# Fitting an antibody to a bacterial ribonuclease P protein

How does an antibody grip a surface where lysine, arginine and histidine lie among hydrophobic side chains and exposed backbone? That was the problem posed by this site on the protein component of bacterial ribonuclease P. Every structure and outcome here was a computed prediction, with nothing measured in the lab.

Target: MSEALKKTSRLLEKADYEHVFKKGLRHHGKYFLVIVCPNELETARVGVVVSRKVSPRAVVRNQIKRQIRESFRRKKNLLKGLDFVVVAKNAAAGIDRLTLRSSLESYWRKNSDNVY

Starting antibody Fv: VH: EVQLQESGPSLVKPSQTLSLTCSVTGDSVENVEFSWIRKFPGNKLEYMGYINFFGKIYYHPSLKSRISITRDTSKNQHYLQLSSVTTEDTATYYCANLTLQYWGEGTLVTVSA VL: DIVLTQSPATLSVTPGDSVSLSCRASQSVSMYLHWYQQKSHESPRLLIKYASMRESGIPSRFSGSGSGTDFTLSINSVETEDFGMYFCQQGYDLPLTFGGGTKLEIK

Modelled complex:
């Protein structure tokens, strides 16, 4: 069963991104910086940041954004009550989809274990 | 796992510039964003400032005229400079990741004539 | 700046006792309150994040509670390795600020 990430599971407003940037704790990996803070919702939400420094090509940036959202969508039920911002690092450009997915899934598991 | 180590002189004279280096080692998946904190005699902790992933800098307002935080990602190093020091700047100085989840060992700096 | 007031300044206890440490903020910090331990000659170690979430590797005898302005760190059945300083830190607004600390010492 495959489904697109609904708007209720996305950070849509600049203020929501800023809140997570200001107050969220940082988790670094090779390809991504993941910032997480609690929300007071029944859902998990994700924002994505892929700057031109990662790739000047919009197609590449959008591919990375889709990988982040697809990975989050599959795990979001384990992450309820948390807001995430995922910032792509330069190393994320040109890396295969399986490797990016593995990296992200490691973060989702780590943060679901820490939410008690 | 990331490890942080502060280094620099342990004694600085008043009016001089205090310069410290934070070296990042281990599985250095991130070496670009960090904070500086100091602990005064008497256990008072003061947040000094940060440089974040995008290179944006924050300085504590009380230090803004005297402080500089910079980095050299090719050397896995972060730098603190504090100019025009007085004896009131005597403290243990720590570097830490941006949100203070893990800290360096700290280095005592004494400001004395 | 947001002022954090910790009490008591010192707790003298015997191993096996249960204790509670208080941190009060001068204004609401929501749940953005973190607890650290610092033992002699060591750097601070994060224990509790977001008021109540234990950091990975922290023993279950440590717990945190509270929100807004009043926060508590609880240690159920103190062990000999738990003696040292405990600080709260708010992550709500810049500059980040710390409490004055509570010293947990052997009686």
């Amino acid at each position: 069963m495959s489904e697109a990430l609904k708007k209720t599971s996305r950070l849509l407003e600049k203020a929501d991104y800023e809140h997570v940037f200001k107050k969220g704790l940082r988790h670094h990996g090779k390809y991504f910086l993941v910032i997480v803070c609690p929300n007071e919702l029944e859902t998990a939400r994700v924002g994505v940041v892929v700057s031109r420094k990662v790739s000047p090509r919009a197609v590449v940036r959008n591919q990375i954004k889709r990988q982040i959202r697809e990975s989050f969508r599959r795990k979001k039920n384990l992450l309820k009550g948390l807001d995430f911002v995922v910032v792509a690092k330069n190393a994320a450009a040109g890396i295969d989809r399986l490797t990016l997915r593995s990296s992200l899934e490691s973060y989702w598991r780590k943060n679901s274990d820490n939410v008690y | 796992e990331v490890q942080l180590q502060e280094s620099g002189p342990s004694l600085v004279k008043p009016s001089q510039t205090l310069s410290l280096t934070c070296s990042v080692t281990g599985d250095s998946v991130e070496n670009v964003e960090f904070s500086w904190i100091r602990k005064f005699p008497g256990n008072k902790l003061e947040y000094m400032g940060y440089i974040n992933f995008f290179g944006k800098i924050y300085y504590h307002p009380s230090l803004k005229s005297r402080i500089s935080i910079t980095r050299d990602t090719s050397k896995n190093q972060h730098y603190l400079q504090l100019s025009s020091v007085t004896t009131e700047d005597t403290a243990t100085y720590y570097c830490a990741n941006l949100t203070l989840q893990y800290w360096g060992e700290g280095t005592l700096v004494t400001v004395s004539a | 700046d947001i002022v954090l007031t910790q009490s008591p300044a010192t707790l003298s206890v015997t191993p096996g006792d249960s204790v509670s440490l208080s941190c009060r903020a001068s204004q609401s910090v929501s749940m953005y309150l973190h607890w650290y331990q610092q033992k002699s000659h060591e750097s601070p170690r994060l224990l509790i994040k977001y008021a109540s979430m234990r950091e990975s590797g922290i023993p279950s005898r440590f717990s945190g509670s509270g929100s807004g302005t009043d926060f508590t760190l609880s240690i159920n059945s103190v062990e000999t390795e738990d003696f040292g300083m405990y600080f709260c830190q708010q992550g709500y607004d810049l500059p980040l600020t710390f409490g004055g600390g509570t010293k947990l010492e052997i009686k």

Binder residues are marked HC (heavy chain) or LC (light chain), and unmarked residues are the target's. Numbering runs sequentially along each chain. Each mutant was built from, and compared with, the best design so far, called the parent.

## HC L98→D and LC K49→Y

HC L98, in CDR-H3, lay against R26, and the framework residue LC K49 against L25. This mutant was a far poorer predicted binder, with no reliable pose. Aspartate might have seemed a natural partner for arginine, but without a pose the contacts offered no explanation.

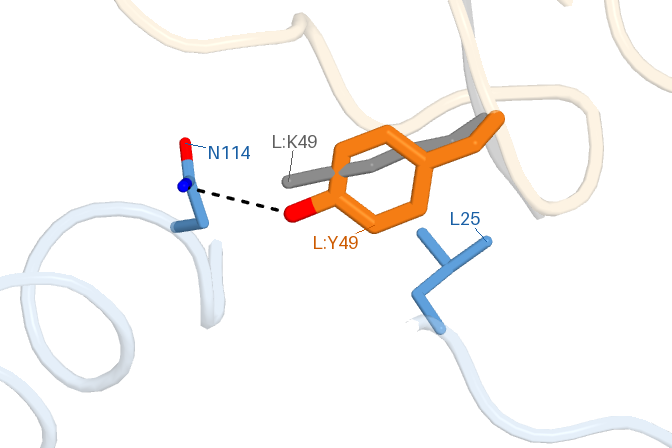
LC K49→Y near target L25 and N114, with the old side chain gray, the new one orange and target residues blue. Dashes in these pictures mark polar contacts in a single prediction; the text counts only contacts that most of the models share.

## HC Q101→S and LC G91→W

HC Q101 touched L25 and hydrogen-bonded to the R26 backbone, while LC G91 only grazed K23. The mutant underperformed in silico. Tryptophan reached K23 and the K22 backbone, but serine made no lasting contact, and HC T99 also lost its bond to R26. Releasing that backbone may have outweighed the gains.

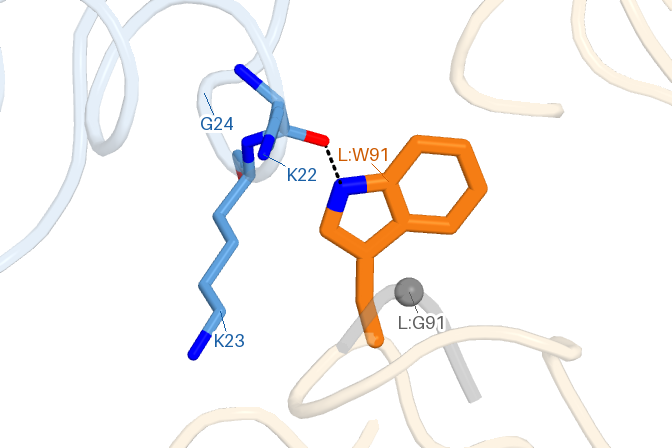
LC G91→W with target K22, K23 and G24.

## HC N31→Y and HC Y58→K

Neither HC N31 in CDR-H1 nor HC Y58 in CDR-H2 held a steady contact. The modelled interaction got stronger, and this mutant became the parent.

Tyrosine packed against K89 and bonded to the N90 backbone, while lysine stayed uninvolved. The pose shifted: HC E33 left H28, HC V2 and HC D27 engaged it, and HC D27 formed a salt bridge with K89. This network plausibly helped, though neither substitution was tested alone.

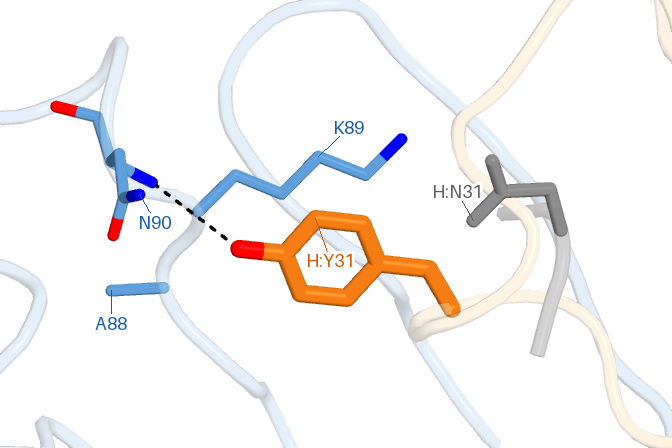
HC N31→Y with target A88, K89 and N90, the old binder laid onto the new pose.

## HC Q101→D and LC R54→Y

HC Q101 rested on L25 and R26, still bonded to the latter's backbone, and LC R54 had no regular partner. The pair was predicted to impair binding severely. Tyrosine found Y116, but aspartate kept only L25, and HC D27 lost H28 and K89. Like serine, aspartate may have been too short to replace glutamine.

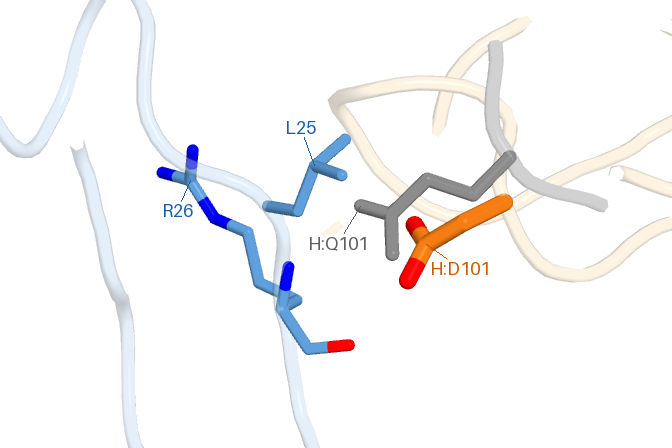
HC Q101→D beside target L25 and R26.

## HC D27→E and HC Q101→W

HC D27 linked H28 and K89, and HC Q101 held L25 and R26. The mutant underperformed badly in silico and yielded no trustworthy pose. Glutamate preserved the charge but added length, and tryptophan added bulk; either might have disturbed the fit.

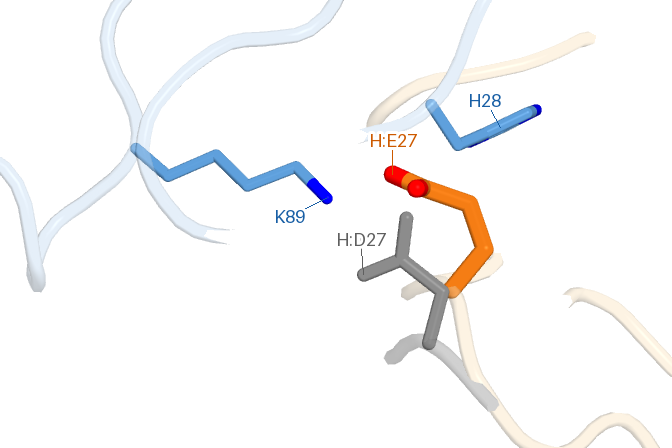
HC D27→E with target H28 and K89, the variant laid onto the earlier design's pose.

## HC Y31→P and HC F54→E

HC Y31 contacted K89 and the N90 backbone, and HC F54 packed against F21. The result was a poorer predicted binder. Neither replacement engaged the target, and the pose moved, breaking the HC D27 links. Losing both aromatic surfaces probably hurt, and a carboxylate is an unlikely partner for F21.

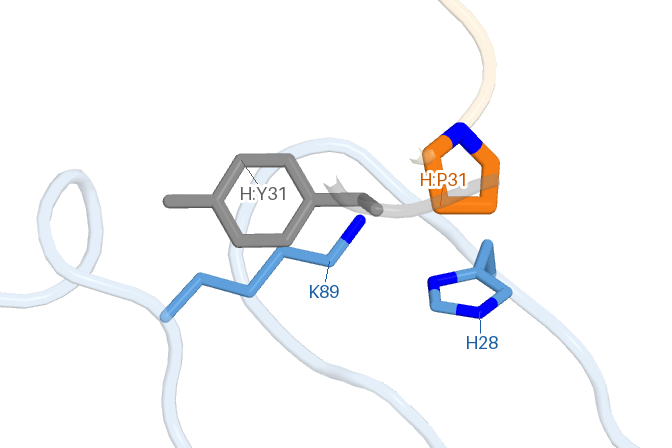
HC Y31→P with target H28 and K89, the old binder laid onto the new pose.

## LC Y32→R and LC Y50→L

LC Y32 bonded to H19 and leaned on K23. LC Y50 covered L25 and P38 and bonded to the backbone of K23, L25 and V36. The modelled interaction got much weaker, and no dependable pose emerged. Leucine lacks tyrosine's hydroxyl, and arginine may have been unwelcome beside K23.

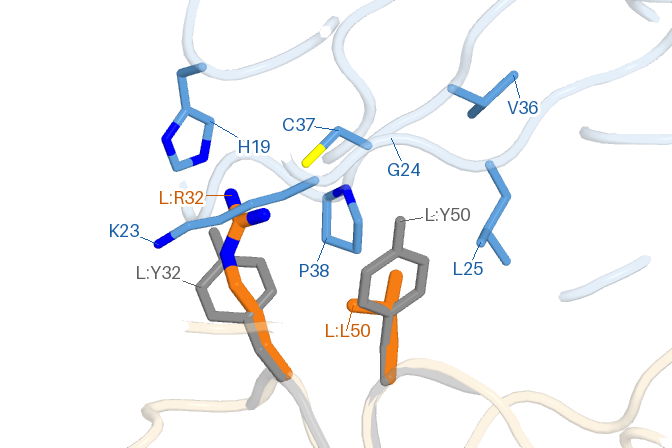
LC Y50→L and LC Y32→R with target H19, K23, L25, V36 and P38, the variant laid onto the earlier design's pose.

## HC D27→G and HC V32→T

HC D27 paired with H28 and K89, whereas HC V32 merely brushed H28. These substitutions were predicted to impair binding. Neither new residue kept a contact, and HC Y31 lost K89 and N90. Nearby residues found new partners, but apparently could not make up for that network.

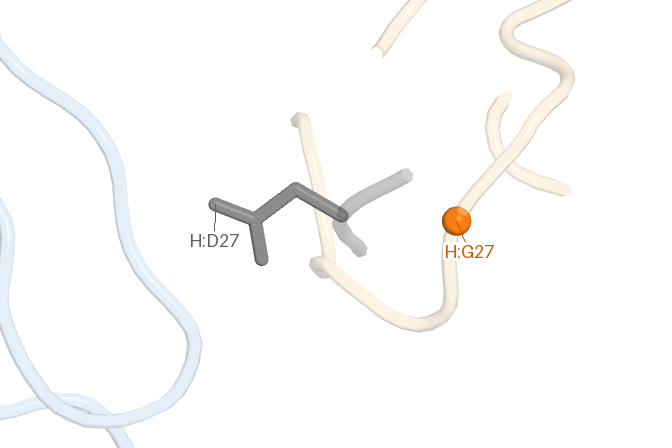
HC D27→G, the old binder laid onto the new pose, with no target residue close enough to draw.

## HC Y31→R and LC K49→L

HC Y31 sat against K89 and bonded to N90, and LC K49 touched L25. This mutant fell far below the parent in silico. Leucine retained L25, but arginine only skimmed H28, and the HC D27 links vanished. As with proline, removing the ring may have unsettled CDR-H1, though the light-chain substitution could have contributed.

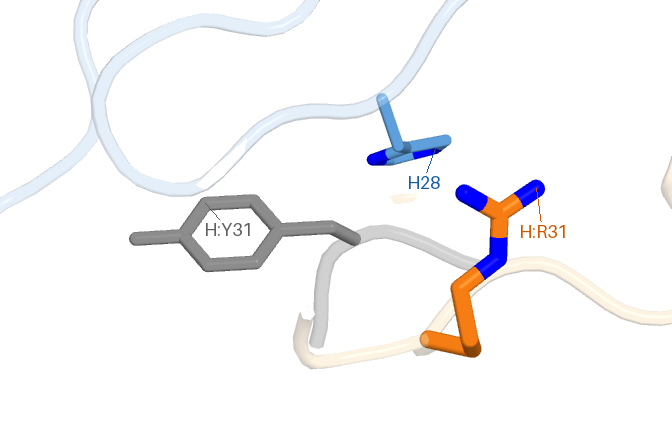
HC Y31→R near target H28, the old binder laid onto the new pose.

## HC F53→S and HC L98→R

HC F53 packed against F21 and V87, while HC L98 lightly touched F21 and R26. Predicted binding was greatly impaired, with no credible pose. Serine presumably left a hydrophobic patch uncovered. Both charges had now accompanied a lost pose at HC 98, hinting that it preferred a neutral residue.

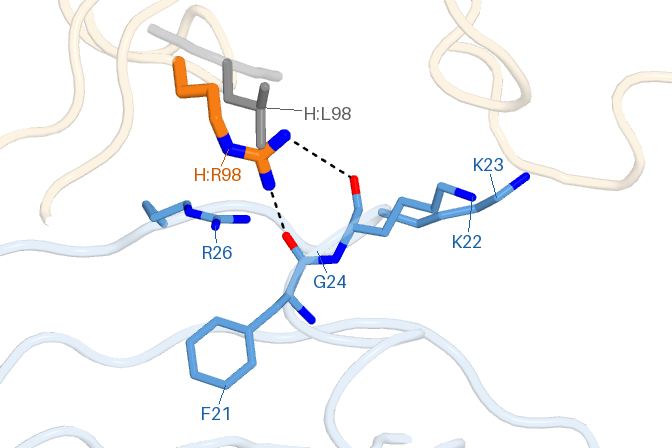
HC L98→R among target F21, K22, K23, G24 and R26.

## LC Y32→D and LC R54→M

LC Y32 contacted H19 and K23, and LC R54 had no stable contact. The mutant was a much poorer predicted binder. Methionine stayed unengaged. Aspartate formed a salt bridge with K23, but the H19 bond disappeared and LC M31 lost P38 and E40. A charge pair seemed a poor exchange for tyrosine's packing and reach.

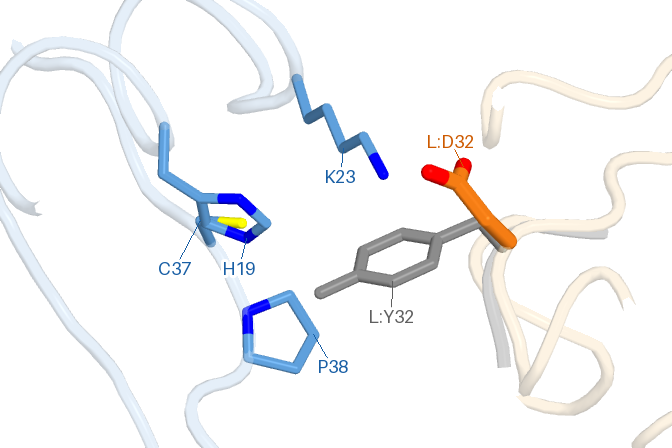
LC Y32→D with target H19, K23, C37 and P38.

## HC F53→L and LC Y92→E

HC F53 lay on F21 and V87, and LC Y92 bonded to K23 through its own backbone. This mutant outperformed the parent in silico and replaced it.

Leucine packed against L33 and V87, preserving hydrophobic cover. Glutamate kept the backbone bond and added a salt bridge to K23. Unlike aspartate at LC 32, it supplied charge without sacrificing an existing contact, a plausible advantage, although the two substitutions could not be separated.

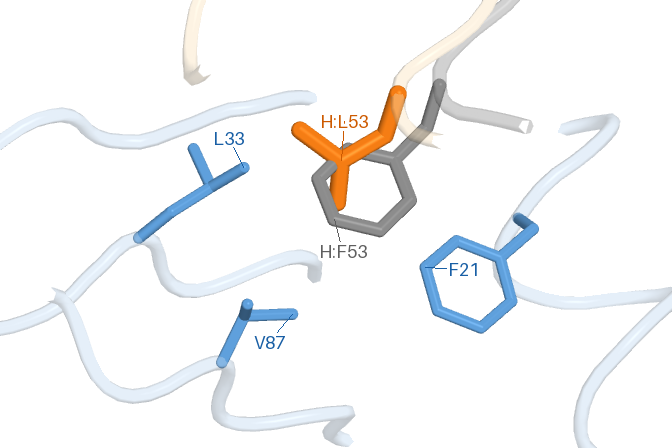
HC F53→L with target F21, L33 and V87.

## LC Y32→M and LC Y50→T

LC Y32 held H19 and K23. LC Y50 covered L25 and P38 and bonded to K23, L25 and Y116. The modelled interaction got weaker. Methionine touched K23 and P38, and threonine only P38. Both positions lost their hydrogen bonds, suggesting that packing alone was insufficient.

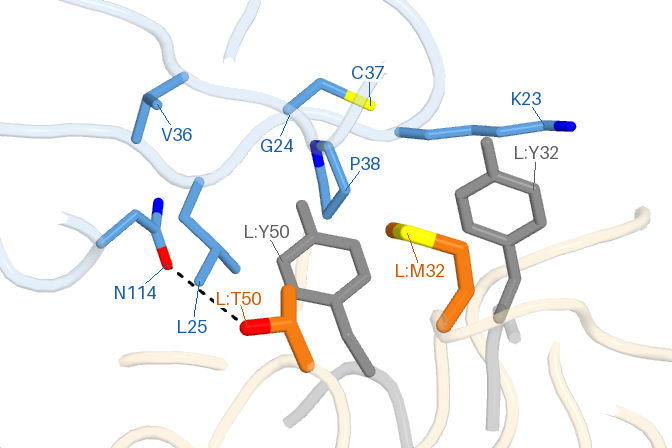
LC Y50→T and LC Y32→M with target K23, L25, V36, P38 and neighbouring residues.

## HC F34→A and LC S52→K

Neither HC F34 in CDR-H1 nor LC S52 in CDR-L2 steadily touched the target. The pair was predicted to improve binding and was carried forward.

Lysine packed against Y116, as its long hydrocarbon stem allows, and HC T99 gained K23 and a bond to the G24 backbone. Alanine made no contact, so any contribution from it was presumably indirect.

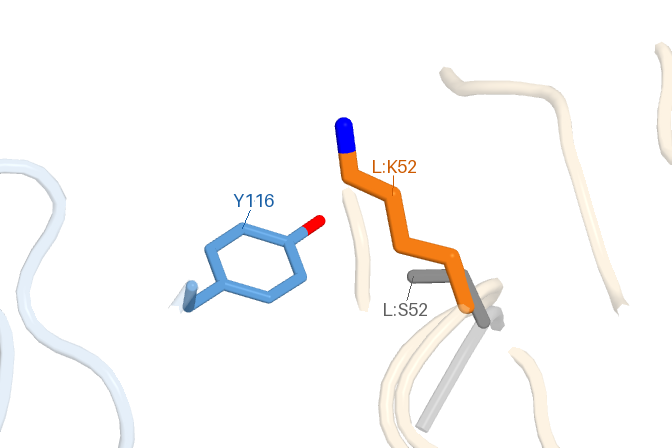
LC S52→K beside target Y116.

## HC D27→L and LC G91→N

HC D27 still bridged H28 and K89, and LC G91 just reached K23. The mutant underperformed in silico. Asparagine bonded to K22 and K23, but leucine merely rested on H28, and HC T99 lost K23 and G24. The new bonds probably could not offset these losses and the missing salt bridge.

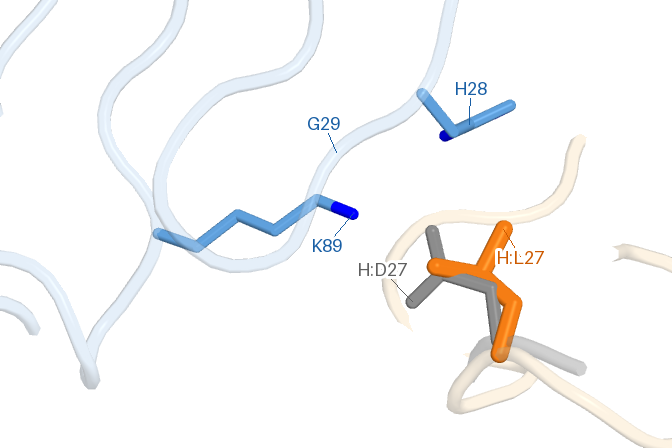
HC D27→L with target H28, G29 and K89.

## HC D27→L and LC Y50→L

HC D27 bonded to H28 and K89, while LC Y50 covered L25 and P38 and bonded to K23 and Y116. The modelled interaction weakened sharply. Both leucines packed, on H28 and on L25 and P38 respectively, but neither kept the polar links. Since the preceding mutant shared HC D27→L, LC Y50→L appeared costlier than LC G91→N.

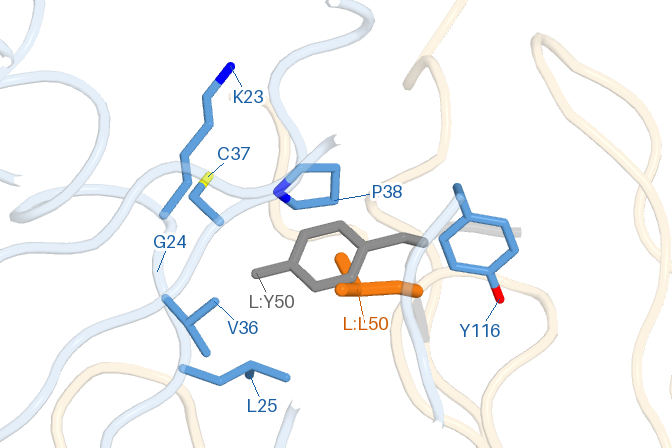
LC Y50→L with target K23, L25, P38, Y116 and neighbouring residues.

## What this target wants

The best design combined HC N31→Y, HC F34→A, HC F53→L, HC Y58→K, LC S52→K and LC Y92→E. It was a far better predicted binder than the start, with a confidently modelled interface.

Final design: VH: EVQLQESGPSLVKPSQTLSLTCSVTGDSVEYVEASWIRKFPGNKLEYMGYINLFGKIKYHPSLKSRISITRDTSKNQHYLQLSSVTTEDTATYYCANLTLQYWGEGTLVTVSA VL: DIVLTQSPATLSVTPGDSVSLSCRASQSVSMYLHWYQQKSHESPRLLIKYAKMRESGIPSRFSGSGSGTDFTLSINSVETEDFGMYFCQQGEDLPLTFGGGTKLEIK

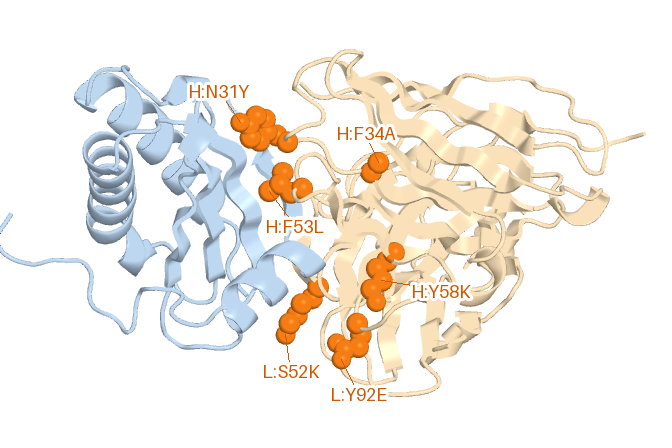
The final complex, target pale blue and binder pale orange, with side chains that differ from the start as orange spheres.

Substitutions came in pairs, so these preferences remain inferences. The predictions favored acids placed against the target's basic residues: HC D27 at K89 and H28, LC E92 at K23, and the unchanged HC E30 and HC E33 at K53 and R26.

They also favored tyrosines that combined packing with hydrogen bonding: LC Y32 at H19 and K23, LC Y50 along K23, L25 and P38, and HC Y31 by K89. HC Q101 and HC T99 supplied neutral partners for the backbone at R26 and G24. Hydrophobic HC L53 and HC F54 covered L33, V87 and F21, while LC K49 and LC K52 lay against L25 and Y116.

The predictions argued against charging HC L98, making HC 53 or HC 54 polar, and replacing HC D27, HC Q101 or those tyrosines. On this basic surface, added negative charge looked useful only where existing packing and hydrogen bonds survived.